Nanobody substitutions against an endonuclease

The binder covers a patch of the target, an endonuclease, where one face of a helix lies beside a loop and a strand. The patch mixes greasy side chains, which favor burial, with amides and acids that need water or hydrogen-bond partners. The binder is a 118-residue nanobody that meets this surface with its three variable loops (CDR1, CDR2 and CDR3) and part of its framework. All structures and all gains or losses in binding described here are computed, and none has been checked by experiment.

Target sequence: MKWHVYMLRCSDDTIYTGITTDLNRRVEEHNSSLKGAKYTRTRRPTELIYSEQHEDKSSASKREHEIKKFSRVQKLGLLK

Starting binder sequence: QVQLVETGGGLVQPGGSLKLSCAASGSTSSINSMGWYRQAPGKQRELVATMSSSGVTASEDSVKGRFTISRDNAKNTVYLQMNSLKPEDTAVYYCNAQDFSNGVQHYWGQGTQVTVSS

Folding the sequences together gives this model.
Amino acid sequence: MKWHVYMLRCSDDTIYTGITTDLNRRVEEHNSSLKGAKYTRTRRPTELIYSEQHEDKSSASKREHEIKKFSRVQKLGLLK
Amino acid sequence: QVQLVETGGGLVQPGGSLKLSCAASGSTSSINSMGWYRQAPGKQRELVATMSSSGVTASEDSVKGRFTISRDNAKNTVYLQMNSLKPEDTAVYYCNAQDFSNGVQHYWGQGTQVTVSS
Repeated sequence: MKWHVYMLRCSDDTIYTGITTDLNRRVEEHNSSLKGAKYTRTRRPTELIYSEQHEDKSSASKREHEIKKFSRVQKLGLLK
Repeated sequence: QVQLVETGGGLVQPGGSLKLSCAASGSTSSINSMGWYRQAPGKQRELVATMSSSGVTASEDSVKGRFTISRDNAKNTVYLQMNSLKPEDTAVYYCNAQDFSNGVQHYWGQGTQVTVSS
């Protein structure tokens, strides 16, 4: 089972970080469903701008936590 | 690779309508979403409306009720129906496609000018 760490650019130009097993479904949830996050619900539409694959949830969660501590400049530095 | 070609831009009076088209070609089976962005002079490009491969849509608050994104899967074409156009809608409109299969890959069209002026 592949895990993804991802970043969304929100409509207010802020960045949301999360993890999922299904990027397509998760982006749809953020843009249209109460199953998304409260943060993104009021900041639609959102755009997927970054993802990376991980072998398990533990690795993905650790990386998500790390990225959430990055500055905006550091987060944007991952886009490439 | 994906190539995107926009058509349908032009000059229209306030209150008028335009329908933009974006035809996708190439490796289109890998596209996860398509959408429309716009860029007014001196401003950053902004996401206007997006549609996922399953048909889920989202749009910017300033265009809700006026703009509708749709698609024709047989033609690999996405559309933006723009009604009740205002001068502040004046911008170059860009089609975008996203492929999530290996990281995030964006593809952009050349842009089509929309001008709303009397």

Residues are numbered sequentially along each chain, without an antibody numbering scheme. At the start, binder Asn32 hydrogen-bonds to target Asn24 on the helix, while binder Ser52 and Ser54 do the same with target Glu28. Binder Phe100 and Val104 supply nonpolar contact from helix to strand, and binder Tyr37 and His106 hydrogen-bond to target Glu47. Each trial modifies the best design so far, called the incumbent, and is judged against it.

Trial 1. With phenylalanine 100 changed to tyrosine in the binder's CDR3, predicted binding rises. Phenylalanine rests against target Leu23, Asn24 and Leu48, bridging helix and strand. Tyrosine keeps these contacts and also reaches target Val27, while framework Glu60 of the binder settles against target Pro45. The likely benefit is that the ring stays in place and the added hydroxyl extends its reach, although no new hydrogen bond appears. This variant becomes the incumbent.

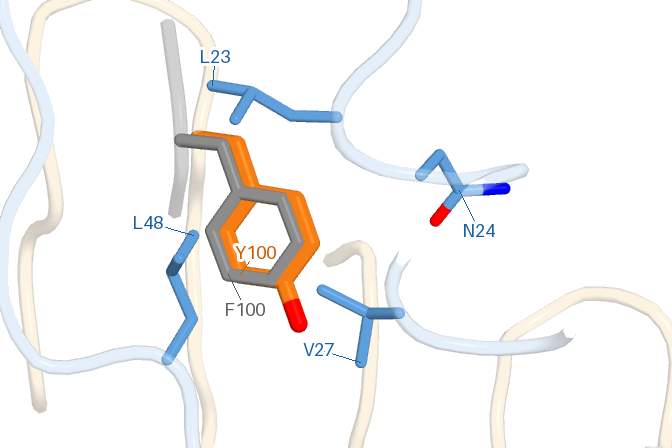
Phenylalanine 100 to tyrosine beside target Leu23, Asn24, Val27 and Leu48, with the old side chain in gray, the new in orange and target residues in blue. Throughout, dashed lines are the polar contacts of just the one model drawn; the description keeps to bonds found in a majority of the models.

Trial 2. In the variant taking binder tyrosine 100 to glutamine, modelled recognition of the target is far poorer. Tyrosine lies across target Leu23, Asn24, Val27 and Leu48, whereas the glutamine variant cannot be placed reliably on the target. A flexible, polar amide is presumably a poor replacement for a broad ring on this mostly greasy patch. Tyr100 stays.

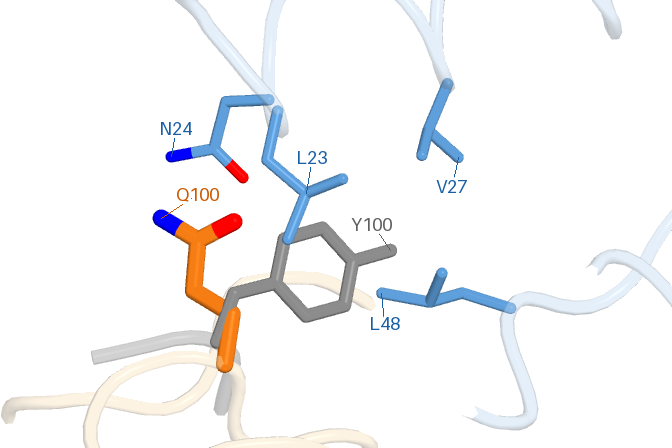
Tyrosine 100 to glutamine, with target Leu23, Asn24, Val27 and Leu48.

Trial 3. Glycine 103 to leucine in the binder's CDR3, compared with the incumbent, is predicted to reduce affinity. Glycine only grazes target Ser51, and leucine finds no lasting partner. Binder Tyr100 gains a hydrogen bond to target Asn24 but loses its contact with Val27. Glycine allows backbone angles that other residues resist, so replacing it may reshape the loop and shift the tyrosine. The incumbent stands.

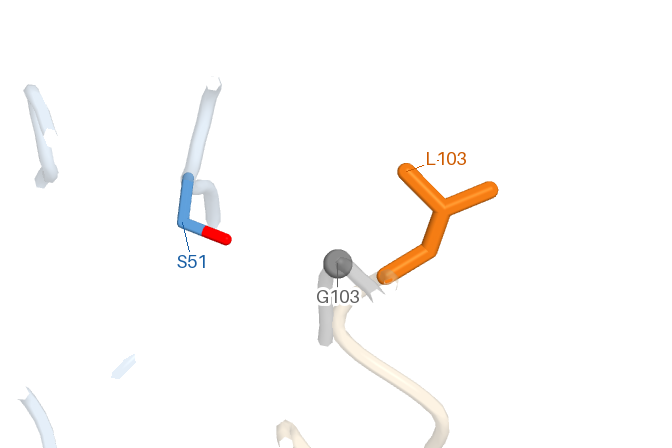
Glycine 103 to leucine, near target Ser51.

Trial 4. Asparagine 32 to isoleucine, in the binder's CDR1, is expected to weaken the complex greatly. Isoleucine still touches target Asn24, but its hydrocarbon side chain cannot make the hydrogen bond that asparagine provides. Binder Glu60 also leaves target Pro45, and binder Tyr100 leaves target Val27. That spread suggests the amide pairing helps seat the whole binder. Asn32 is retained.

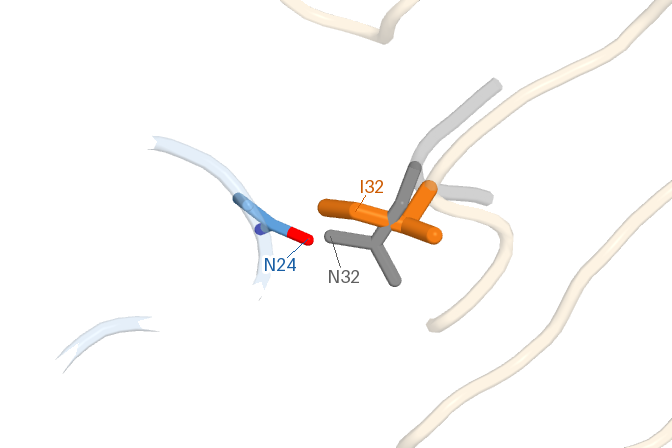
Asparagine 32 to isoleucine, beside target Asn24.

Trial 5. The model says that valine 56 to threonine in the binder's CDR2, together with glycine 103 to leucine, severely weakens the interface. In the incumbent, Val56 leans on target Glu28 and Gly103 brushes target Ser51; the variant has no dependable bound arrangement. Leucine alone does less harm in trial 3, so threonine, which swaps a methyl for a hydroxyl, may add to the damage. It is not tested by itself, however, and neither substitution is kept.

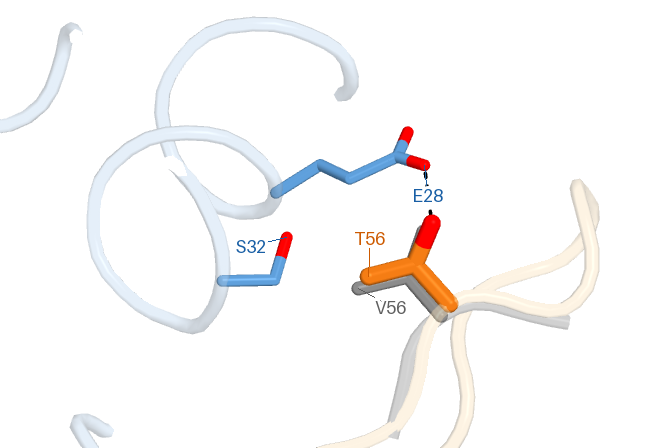
Valine 56 to threonine, with target Glu28 and Ser32.

Trial 6. In silico, serine 59 to tyrosine in the binder's CDR2 should leave affinity about the same. Both side chains only skim target Arg44 and Pro45. The position seems to lie at the rim of the interface, where a large ring fits but finds little to cover. The incumbent keeps its serine.

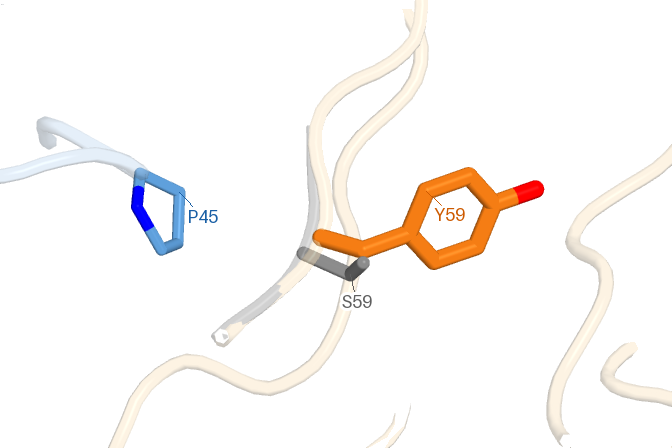
Serine 59 to tyrosine, near target Pro45.

Trial 7. Given serine 52 to isoleucine and alanine 58 to glycine, both in the binder's CDR2, predicted binding drops sharply. Ser52 hydrogen-bonds to target Glu28, and Ala58 nestles against target Asn31 and Pro45. The variant yields no trustworthy complex. Isoleucine could crowd the glutamate with a greasy branch, and glycine removes a methyl that makes contact, but the blame cannot be divided. Both are discarded.

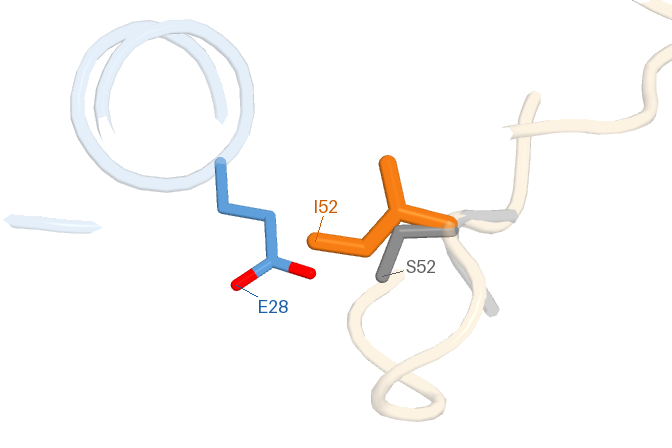
Serine 52 to isoleucine beside target Glu28, with the variant overlaid on the earlier design's pose.

Trial 8. In the binder carrying asparagine 32 to aspartate in CDR1 and threonine 57 to serine in CDR2, computed recognition is much poorer. Asn32 bonds to target Asn24 in the incumbent, Thr57 scarcely meets target Asn31, and the variant's position on the target is uncertain. Aspartate resembles asparagine in shape but is charged and lacks its hydrogen-bond donor. That makes it a plausible cause, though a contribution from serine cannot be excluded. The incumbent is unchanged.

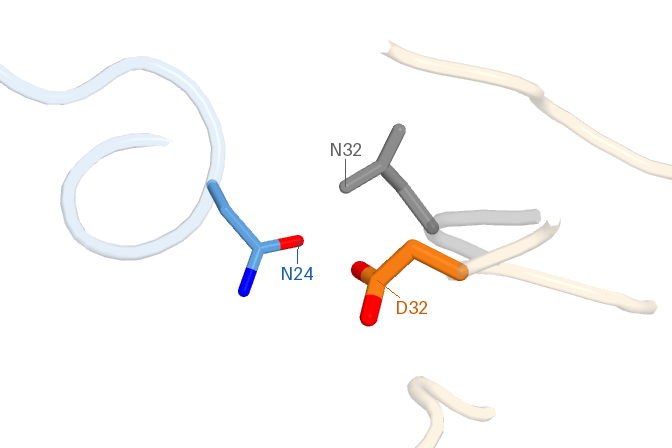
Asparagine 32 to aspartate beside target Asn24, with the variant superimposed on the earlier design's pose.

Trial 9. Relative to the incumbent, binder glycine 103 to aspartate is predicted to lower affinity. The faint contact with target Ser51 gives way to no stable contact, and binder Tyr100 again slips off target Val27. A greasy residue and a charged one thus have similar effects here, which points to a need for glycine's small size or backbone freedom. Gly103 remains.

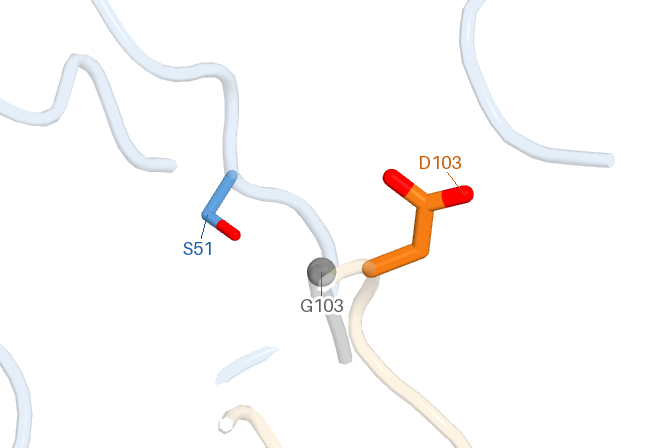
Glycine 103 to aspartate, near target Ser51.

Trial 10. Valine 56 to tyrosine with alanine 58 to valine, in the binder's CDR2, is expected to leave the complex far weaker. The original residues fit against the target, Val56 at Glu28 and Ala58 at Asn31 and Pro45, but no convincing fit emerges for the variant. Both replacements add bulk, so crowding is a reasonable guess, though either or both could be responsible. Neither is carried forward.

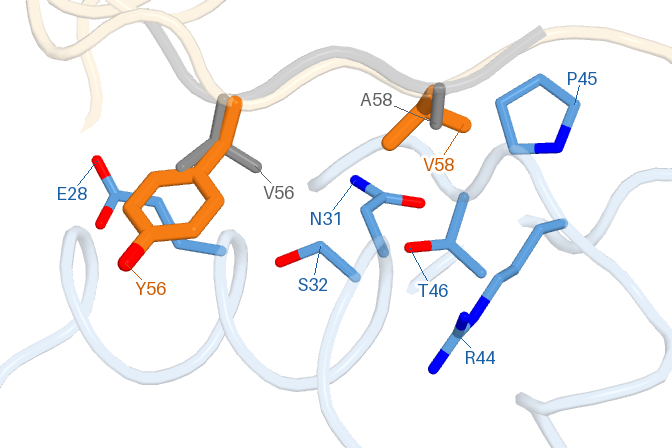
Valine 56 to tyrosine and alanine 58 to valine, overlaid on the earlier design's pose, with target Glu28, Asn31, Ser32, Arg44, Pro45 and Thr46.

Trial 11. According to the model, binder asparagine 32 to histidine weakens the interface. Histidine touches target Asn24 without reproducing the hydrogen bond, and binder Glu60 loses target Pro45. The loss is milder than with isoleucine, but polarity alone seems insufficient: the ring probably presents its nitrogens in the wrong geometry. Asparagine stays.

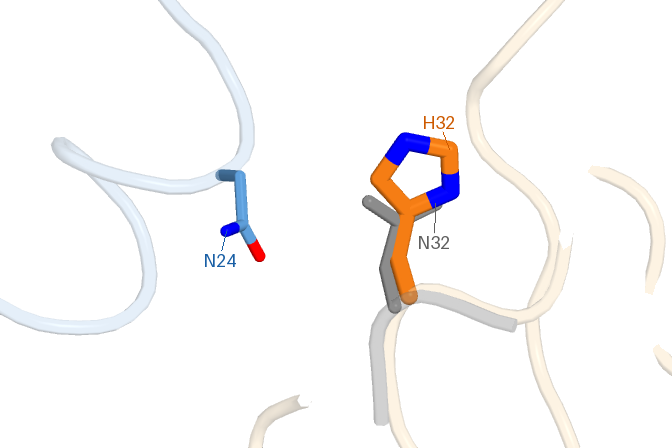
Asparagine 32 to histidine, beside target Asn24.

Trial 12. In silico, serine 52 to glycine combined with valine 56 to arginine, in the binder's CDR2, should raise affinity. Glycine gives up the serine's hydrogen bond and hardly touches target Glu28, while position 56 moves its contact from Glu28 to target Ser32. Binder Ser54 gains a backbone hydrogen bond to Glu28, and binder Ser53 bonds to target Asn24. The loop appears to resettle on the helix, perhaps because glycine makes room and the long, flexible arginine can reach along the surface. No salt bridge is seen, and neither substitution can be credited alone. The pair enters the new incumbent.

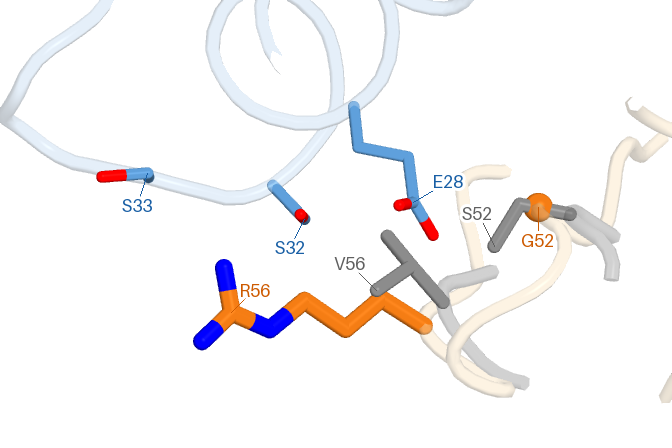
Serine 52 to glycine and valine 56 to arginine, with target Glu28, Ser32 and Ser33.

Trial 13. With serine 101 changed to aspartate in the binder's CDR3, predicted binding falls. Neither residue holds a persistent contact with the target, and the only difference is that binder Val104 now reaches target Ser51. The contacts do not explain this loss. Ser101 is kept.

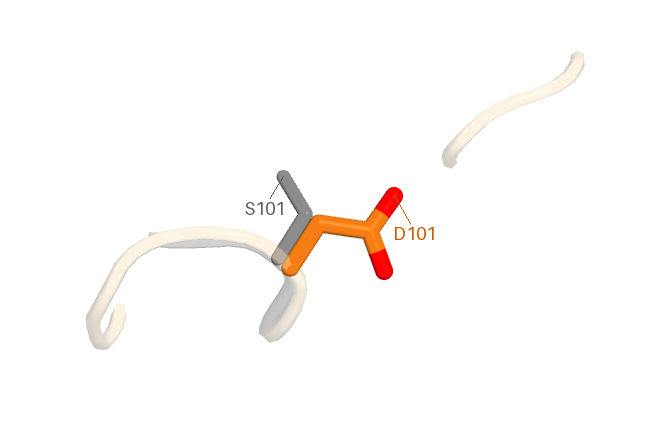
Serine 101 to aspartate, with no target residue near enough to be drawn.

Trial 14. In the variant taking binder tyrosine 100 to isoleucine, modelled recognition is poorer. Isoleucine holds target Leu23 and Asn24 but falls short of Val27 and Leu48. Elsewhere, binder Gln98 moves onto target Leu48, binder Val104 touches target Ser51, and binder Asn32 bonds to target Asn24, yet these gains do not make up the difference. Together with the glutamine result, this suggests that the site needs an aromatic ring's breadth as well as nonpolar character. Tyrosine remains.

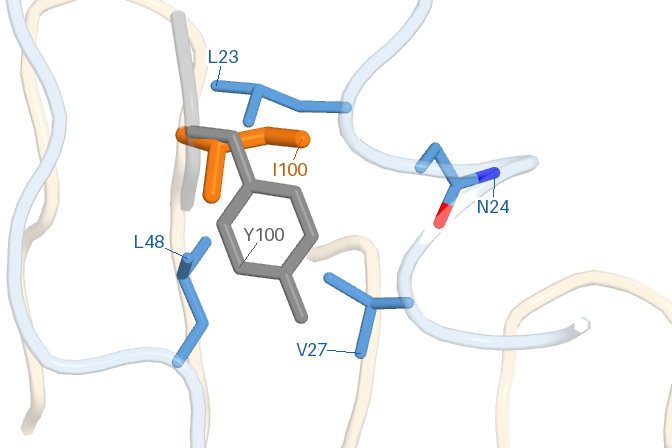
Tyrosine 100 to isoleucine, with target Leu23, Asn24, Val27 and Leu48.

Trial 15. Serine 33 to phenylalanine in the binder's CDR1, set against the incumbent, is predicted to enhance affinity. Serine has no regular partner, whereas phenylalanine lies against target Val27 and Glu28. Binder Asn32 now presses on target Asn24 and hydrogen-bonds to it, while binder Ser53 gives up its bond to that residue. Binder Val104 also gains target Ser51. The ring probably fills unused space over the helix, covering the valine and the nonpolar stem of the glutamate. This variant becomes the incumbent.

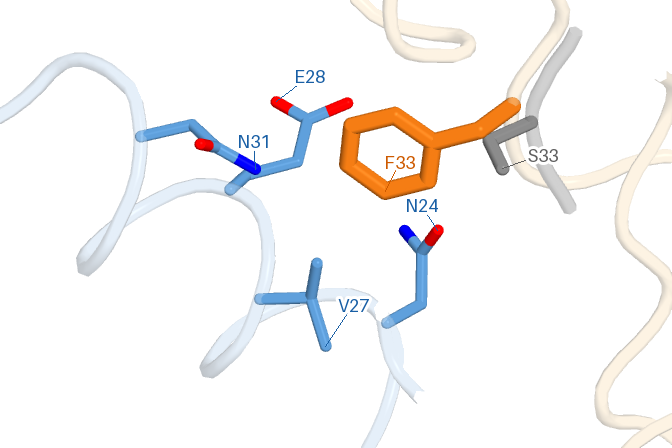
Serine 33 to phenylalanine, with target Asn24, Val27, Glu28 and Asn31.

Trial 16. Binder asparagine 32 to isoleucine, now next to Phe33, is expected to weaken the complex substantially. As in trial 4, contact with target Asn24 survives but the hydrogen bond does not. Binder Ser53 regains its own bond to Asn24, apparently an inadequate replacement. The same result in two backgrounds strengthens the case for the amide, and Asn32 is retained.

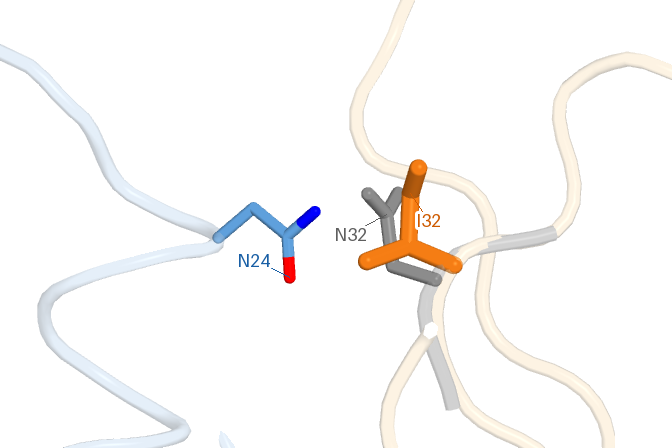
Asparagine 32 to isoleucine, shown with target Asn24.

The best design overall comes from trial 15. It carries serine 33 to phenylalanine, serine 52 to glycine, valine 56 to arginine and phenylalanine 100 to tyrosine. It is predicted to bind far better than the starting nanobody, and its interface is modelled with confidence.

Final binder sequence: QVQLVETGGGLVQPGGSLKLSCAASGSTSSINFMGWYRQAPGKQRELVATMGSSGRTASEDSVKGRFTISRDNAKNTVYLQMNSLKPEDTAVYYCNAQDYSNGVQHYWGQGTQVTVSS

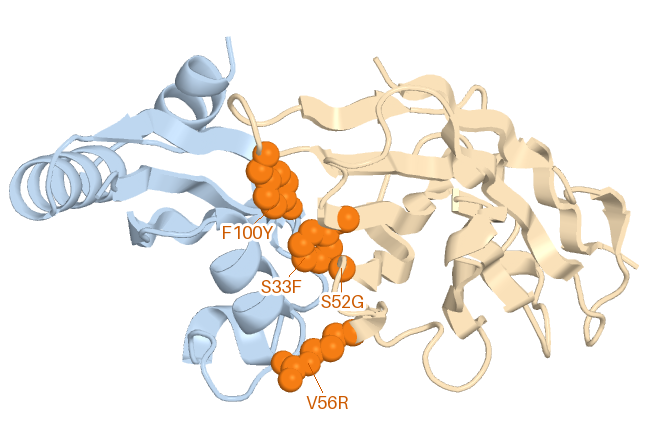
The whole final complex, with the target in pale blue, the binder in pale orange and side chains that differ from the start as orange spheres.

Against this target, the predictions favor aromatic cover for the helix alongside well-placed hydrogen bonds. Binder position 100 does best as tyrosine, spanning target Leu23, Asn24, Val27 and Leu48. Position 33 benefits from phenylalanine over target Val27 and Glu28, and position 32 prefers asparagine facing target Asn24. In CDR2, Gly52 and Arg56 are favored as a pair, with binder Ser53 and Ser54 hydrogen-bonding to target Glu28.

On the target's loop and strand, binder Leu47, Ala58 and Glu60 meet Pro45, binder Tyr37 bonds to Glu47, binder His106 bonds to the Leu48 backbone, and binder Val104 runs along Leu48 to Ser51. Of these binder residues only Ala58 is varied, always with a second substitution, so their individual requirements remain open.

The predictions argue against removing the ring at binder position 100, replacing Asn32, putting leucine or aspartate at Gly103, or putting aspartate at Ser101. They also disfavor the pairs that place isoleucine at 52 with glycine at 58, or tyrosine at 56 with valine at 58. Added bulk makes little difference at position 59 on the rim, and is most clearly favored where a ring can lie against the target's helix.